# Fitting a minibinder to a hexosyltransferase

Let's begin with a tryptophan. It sat in a helix of our target, a hexosyltransferase from Clupeocephala, and offered a binder both a broad ring to lean against and a ring nitrogen able to donate a hydrogen bond.

Here was the target: MVTSAPANQRARQAIRDTWGGEVGMRGLRVMTFFMVGVTSDPGLGKVLIEEARERGDLIQGRFLDTYSNLTLKTLSMLSWTRRFCPQAHFMAKVDDDVLFNPSTLLHFLNRSRNPYEQEDLYLGRVHLHVAPDRNPDSKHYLPSGAYPLSVFPDYCSGTAYVLSRSALLKISLAASASPLSTPLPPEDVFVGLCARTAGVLPSHCSLFSGGPGVPYGRCCYQAMVSIHHISPKEMLRYWTEVHTSPPCSWLRLRASLGMCKVKAMLSSALRL

And here was the starting minibinder, 77 residues long: MTFHERLRAQGITDPKDQLFLAILKDIDDPDELRRKIAQLEPHLTEEQREFAEMYLTLSEAAKASPEMKELHKEFFQ

Every structure and outcome that follows was predicted by computer, and none was tested at the bench.

That tryptophan was Trp250, and together with Leu251 it began a largely hydrophobic strip of the target running through Ala255, Gly258, Met259 and Val262 to Met265. Around it stood the target's basic Arg252, Arg254, Lys261 and Arg125. The binder met this surface mainly with helices 4 and 5, while helix 2 and a loop covered the tryptophan end. Each mutant was made from, and compared with, the best design so far, which I'll call the parent.

## Met54 to Gly

The first swap, Met54 to Gly in the binder's helix 4, left predicted binding about where it was. Methionine had lain across the target's Ala255, Gly258 and Met259, whereas glycine only grazed Ala255 and Met259. Elsewhere, the binder's Thr57 and Ala61 reached the target's Val262, which may have offset the loss. The parent stayed.

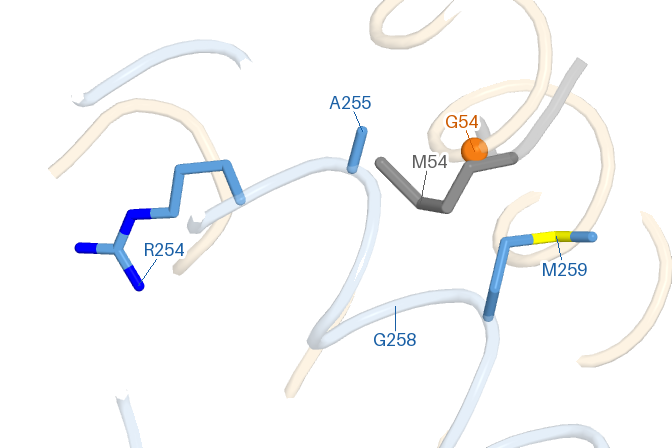
Met54 to Gly, with the old side chain in gray, the new residue in orange, and the target's Arg254, Ala255, Gly258 and Met259 in blue. In every panel, a dashed line is a polar contact in that particular model; a bond that most other predictions lack is treated as absent in the text.

## Asp17 to Phe

In helix 2, Asp17 to Phe was disfavored by the calculation. Aspartate had rested against the target's Leu251. A ring might seem a natural partner for leucine, but this mutant could not be placed reliably on the target, so there were no new contacts to explain the result. Asp17 remained.

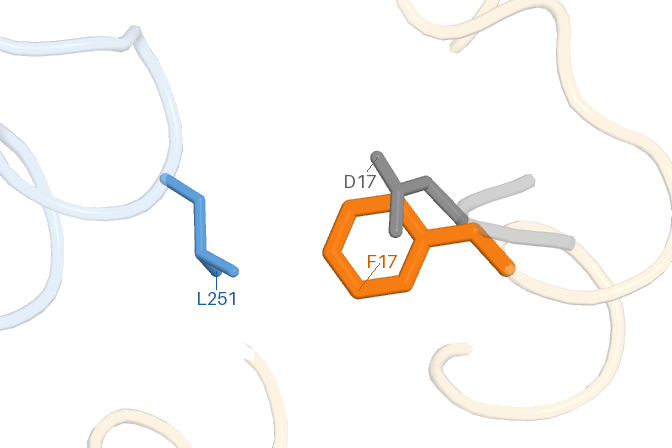
Asp17 to Phe, beside the target's Leu251.

## Glu67 to Arg

Reversing a charge in helix 5, Glu67 to Arg, made little difference to expected affinity. A salt bridge with the target's Arg125 gave way to two positive charges close together, and the binder's Phe75 lost a backbone hydrogen bond to the target's Arg254. Apparently that bridge contributed little overall. The swap was not kept.

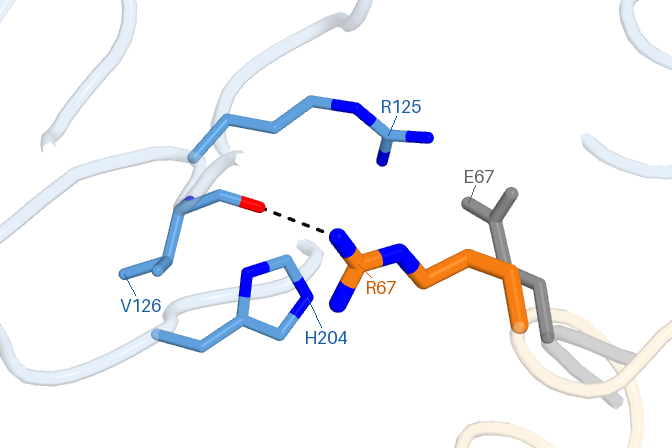
Glu67 to Arg, with the target's Arg125, Val126 and His204.

## Glu50 to Trp and Leu58 to Phe

With Glu50 to Trp and Leu58 to Phe together in helix 4, the modelled interface deteriorated. Glutamate had formed a salt bridge with the target's Arg252, and leucine had touched its Val262. The mutant found no convincing position and was dropped. Perhaps the rings crowded the target helix, though neither could be blamed individually.

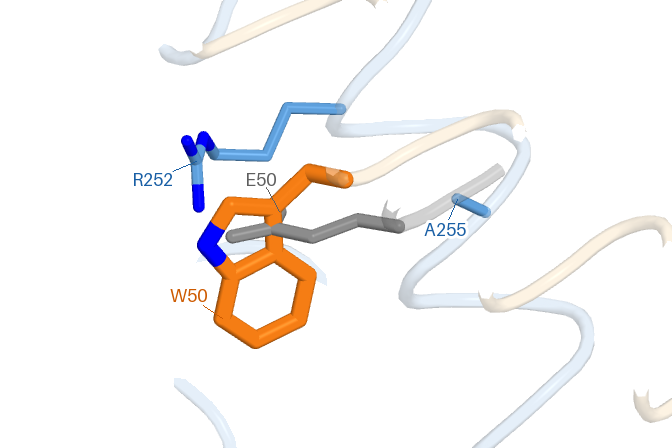
Glu50 to Trp, near the target's Arg252 and Ala255.

## Gln48 to Thr and Leu71 to Arg

Pairing Gln48 to Thr in helix 4 with Leu71 to Arg in helix 5 was predicted to diminish binding sharply. Gln48 had only brushed the target's Leu251, while Leu71 had lain against its Lys261. No dependable arrangement emerged for the mutant, and the parent stood. I would suspect the new positive charge beside a lysine, but the swaps were never separated.

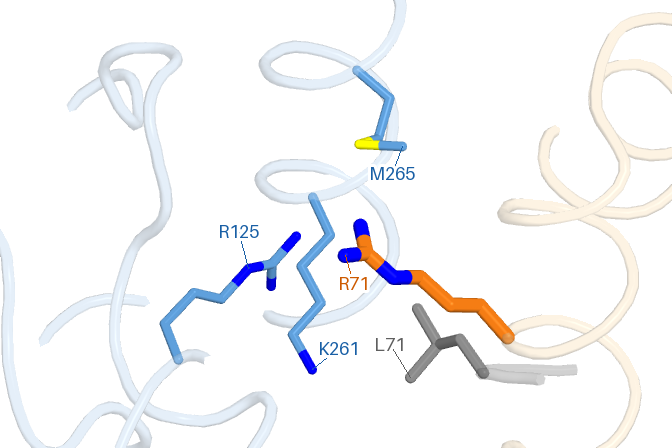
Leu71 to Arg, among the target's Arg125, Lys261 and Met265.

## Ile12 to Ala

Trimming a loop residue, Ile12 to Ala, was neither favored nor disfavored. Alanine lost isoleucine's hold on the target's Trp250, and the binder shifted. Its Phe3, Leu7 and Gln48 gained contacts with the target's Leu207, Trp250 and Leu251, respectively, while its Glu47 and Glu67 lost their salt bridges. Gains and losses seemed to cancel, and the parent was retained.

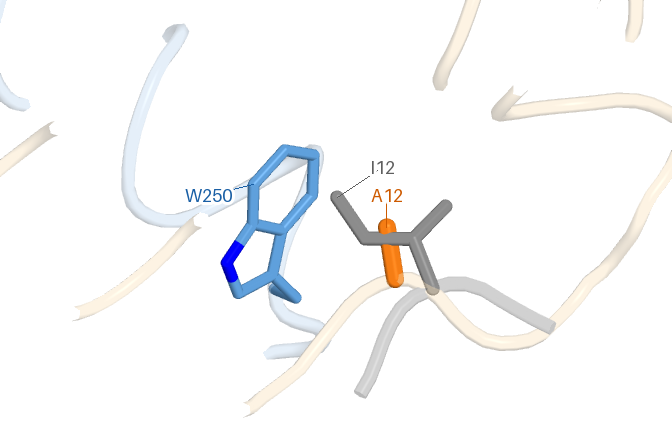
Ile12 to Ala, next to the target's Trp250.

## Glu47 to Trp and Glu50 to Tyr

The calculation strongly disfavored Glu47 to Trp combined with Glu50 to Tyr. Both of these helix 4 glutamates had paired with the target's Arg252, and Glu47 had also hydrogen-bonded to its Ser249 and leaned on its Leu251. The mutant had no trustworthy placement and was discarded. Lost charge, added bulk or both could have been responsible.

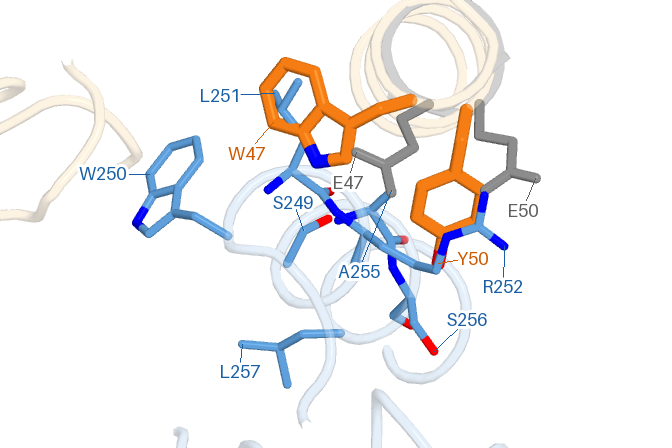
Glu47 to Trp and Glu50 to Tyr, laid onto the parent's pose, with target residues including Ser249, Leu251 and Arg252.

## Met54 to Ala

Back in helix 4, Met54 to Ala improved the modelled interface. Alanine gave up methionine's contact with the target's Gly258 but still sat against Ala255 and Met259, which glycine had hardly reached. A methyl group plausibly sufficed to fill this space between helices, with no long, flexible chain to accommodate. This mutant became the parent.

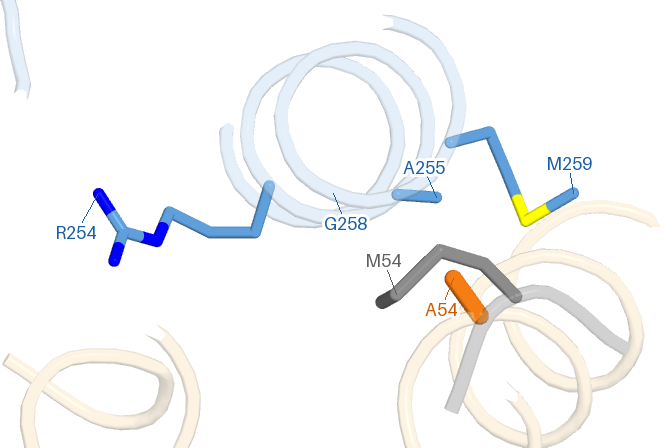
Met54 to Ala, facing the target's Arg254, Ala255, Gly258 and Met259.

## Leu58 to His

One turn along, Leu58 to His was expected to reduce affinity. In this parent, leucine only skimmed the target's Val262. Histidine pressed against both Val262 and Gly258 and hydrogen-bonded to the Gly258 backbone, although the binder's Phe75 lost its packing against the target's Arg254. Burying a polar ring may have cost more than the new bond repaid. Leu58 stayed.

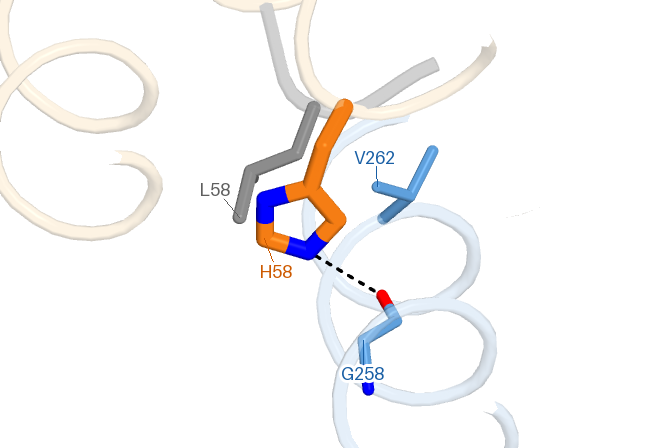
Leu58 to His, with the target's Gly258 and Val262.

## Glu47 to His and Glu50 to Asp

After Glu47 to His and Glu50 to Asp, the modelled interface deteriorated badly. Where the parent's glutamates had held the target's Arg252, the mutant could not be positioned with any certainty. Histidine removed a negative charge, and aspartate kept one on a shorter arm, so the pair probably served that arginine poorly. Neither swap went forward.

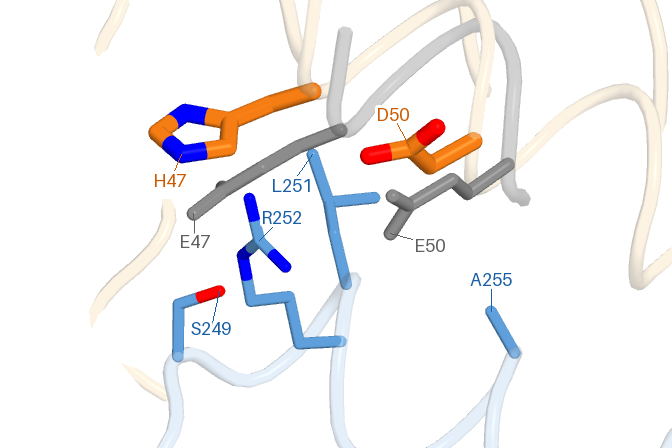
Glu47 to His and Glu50 to Asp, laid onto the parent's pose beside the target's Ser249, Leu251, Arg252 and Ala255.

## Gln10 to Val

Over in helix 1, Gln10 to Val left expected affinity essentially unchanged. Glutamine had both touched the target's Trp250 and hydrogen-bonded to it, and valine kept only the packing. Either the bond mattered little or a more hydrophobic contact compensated. The parent kept its glutamine.

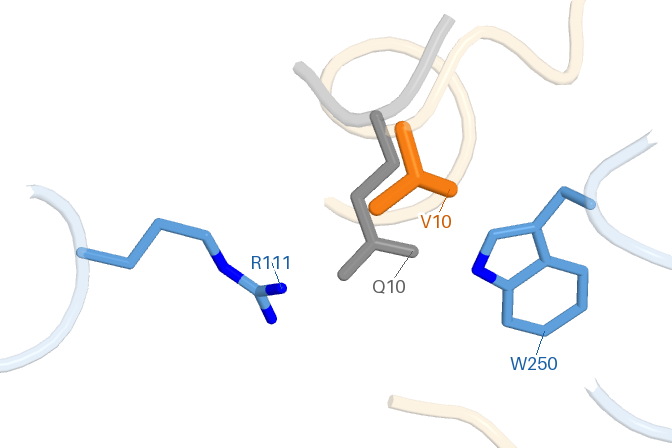
Gln10 to Val, near the target's Arg111 and Trp250.

## Glu70 to Arg

Glu70 to Arg, in helix 5, was predicted to boost binding. Glutamate had scarcely reached the target's His204. Arginine lay against that histidine, hydrogen-bonded to it, and also bonded to the backbone of the target's Val126. Its length and hydrogen-bond donors seemed to suit these loops, and the mutant took over as parent.

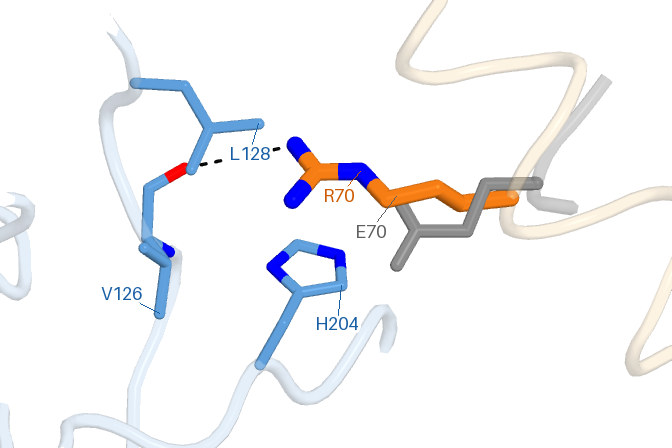
Glu70 to Arg, with the target's Val126, Leu128 and His204.

## Ser65 to Asn and Met68 to Leu

Ser65 to Asn in a loop, together with Met68 to Leu in helix 5, was favored by the calculation. Asparagine settled against the target's Met265, which serine had only grazed, and leucine preserved methionine's contacts with Lys261, Val262 and Met265. The binder's Leu58 and Glu67 gained packing against the target's Val262 and Met265, respectively, and its Leu71 gained a backbone hydrogen bond to the target's Ser206. The whole region appeared to fit more closely, though neither swap could claim the credit alone. Both were carried forward.

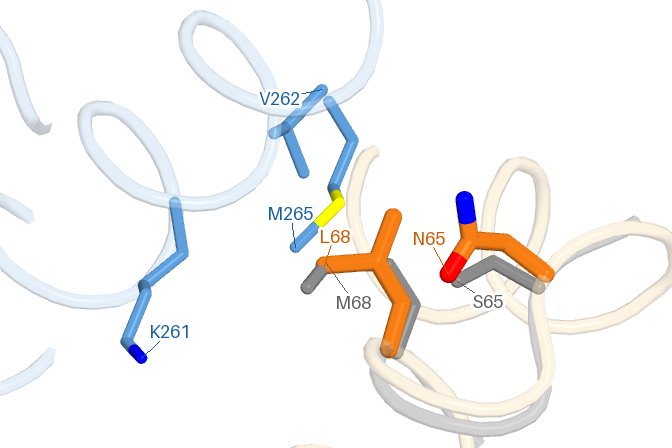
Ser65 to Asn and Met68 to Leu, against the target's Lys261, Val262 and Met265.

## Ala54 to Ile

Predicted binding diminished with Ala54 to Ile. The larger side chain added the target's Gly258 to alanine's contacts with Ala255 and Met259. Further along helix 4, however, Thr57 came off the target's Met259, and Leu58 and Ala61 came off its Val262. The branched residue probably acted as a wedge, so the parent kept alanine.

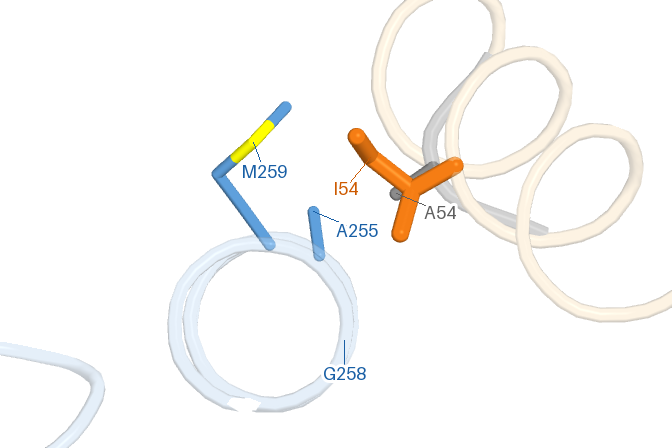
Ala54 to Ile, opposite the target's Ala255, Gly258 and Met259.

## Glu50 to Ala

On its own, Glu50 to Ala left the modelled interface about as good as before. The salt bridge to the target's Arg252 vanished, and alanine made only glancing contact with Arg252 and Ala255. This suggested that the earlier double mutants had suffered from their other swap, or from what replaced Glu50, more than from losing this bridge. The parent was unchanged.

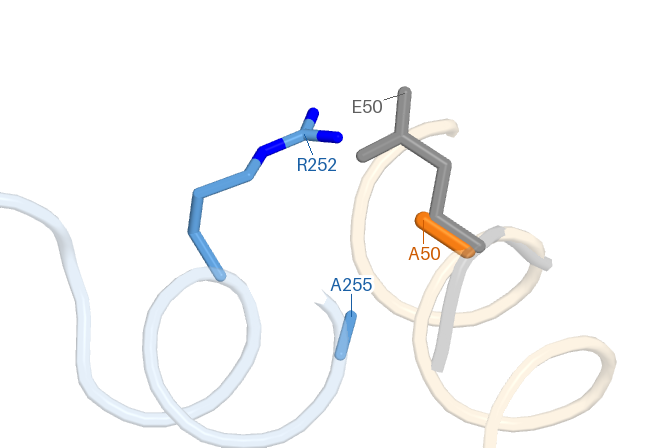
Glu50 to Ala, beside the target's Arg252 and Ala255.

## Lys73 to Glu

The calculation was indifferent to Lys73 to Glu in helix 5. Neither side chain made lasting contact with the target, so extra negative charge without a partner seemed to offer little, even near a basic site. Lys73 remained.

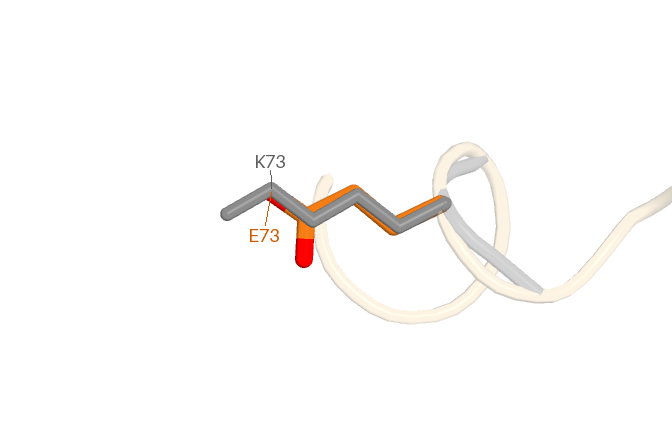
Lys73 to Glu, with no target residue close enough to be drawn.

## Ile12 to Val

Ile12 to Val, in the loop by the target's Trp250, was expected to enhance affinity. Valine kept the contact with the ring that alanine had lost. The binder's Leu7 now joined it there, and its Glu74 and Phe75 gained backbone hydrogen bonds to the target's Arg254. Removing one carbon may have let the binder settle closer, and the swap was kept.

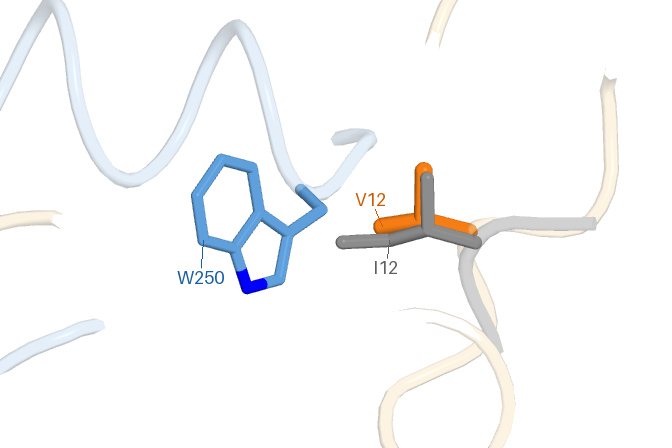
Ile12 to Val, against the target's Trp250.

## The resulting design and what the target wanted

That mutant was the best design overall, and the calculation favored it far above the start. It carried Ile12 to Val, Met54 to Ala, Ser65 to Asn, Met68 to Leu and Glu70 to Arg, and its interface was predicted with confidence.

Its sequence was: MTFHERLRAQGVTDPKDQLFLAILKDIDDPDELRRKIAQLEPHLTEEQREFAEAYLTLSEAAKANPELKRLHKEFFQ

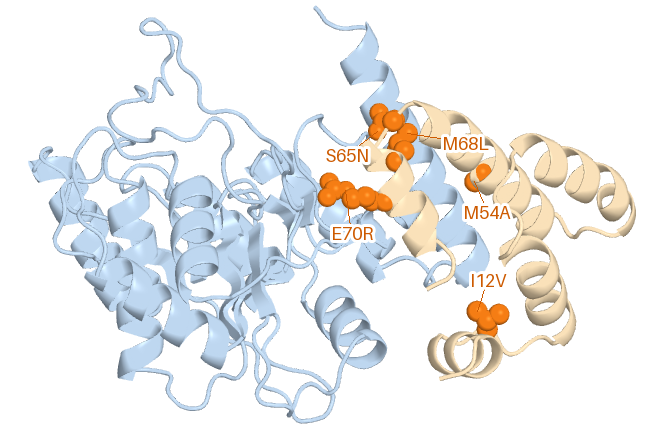
The whole final complex, with the target in pale blue, the binder in pale orange, and side chains that differ from the start as orange spheres.

So what did the predictions favor? First, they favored a close hydrophobic fit along the target's helical strip. The binder's Leu7, Val12, Phe20, Leu21 and Phe51 gathered around the target's Trp250 and Leu251, and its Leu58, Ala61, Leu68 and Leu71 covered the region of Lys261 and Val262. Modest size was preferred, with valine at binder position 12 and alanine at 54. Near the target's Met265, the binder's Asn65 and Leu68 were favored as a pair.

Second, they favored polar residues with partners within reach. Arginine at binder position 70 engaged the target's His204 and Val126 backbone. Glutamate at 47, facing the target's Ser249 and Arg252, looked worth preserving, although it was never changed alone. The salt bridges from binder positions 50 and 67 each appeared dispensable.

As for what to avoid, the predictions went against a branched side chain at binder position 54, histidine at 58 and phenylalanine at 17. They also went against aromatic pairs on helix 4, replacing Glu47 and Glu50 together and, less certainly, a positive charge at 71 beside the target's Lys261. At positions 54 and 58, a side chain that touched more of the target was still disfavored when other binder residues lost their hold.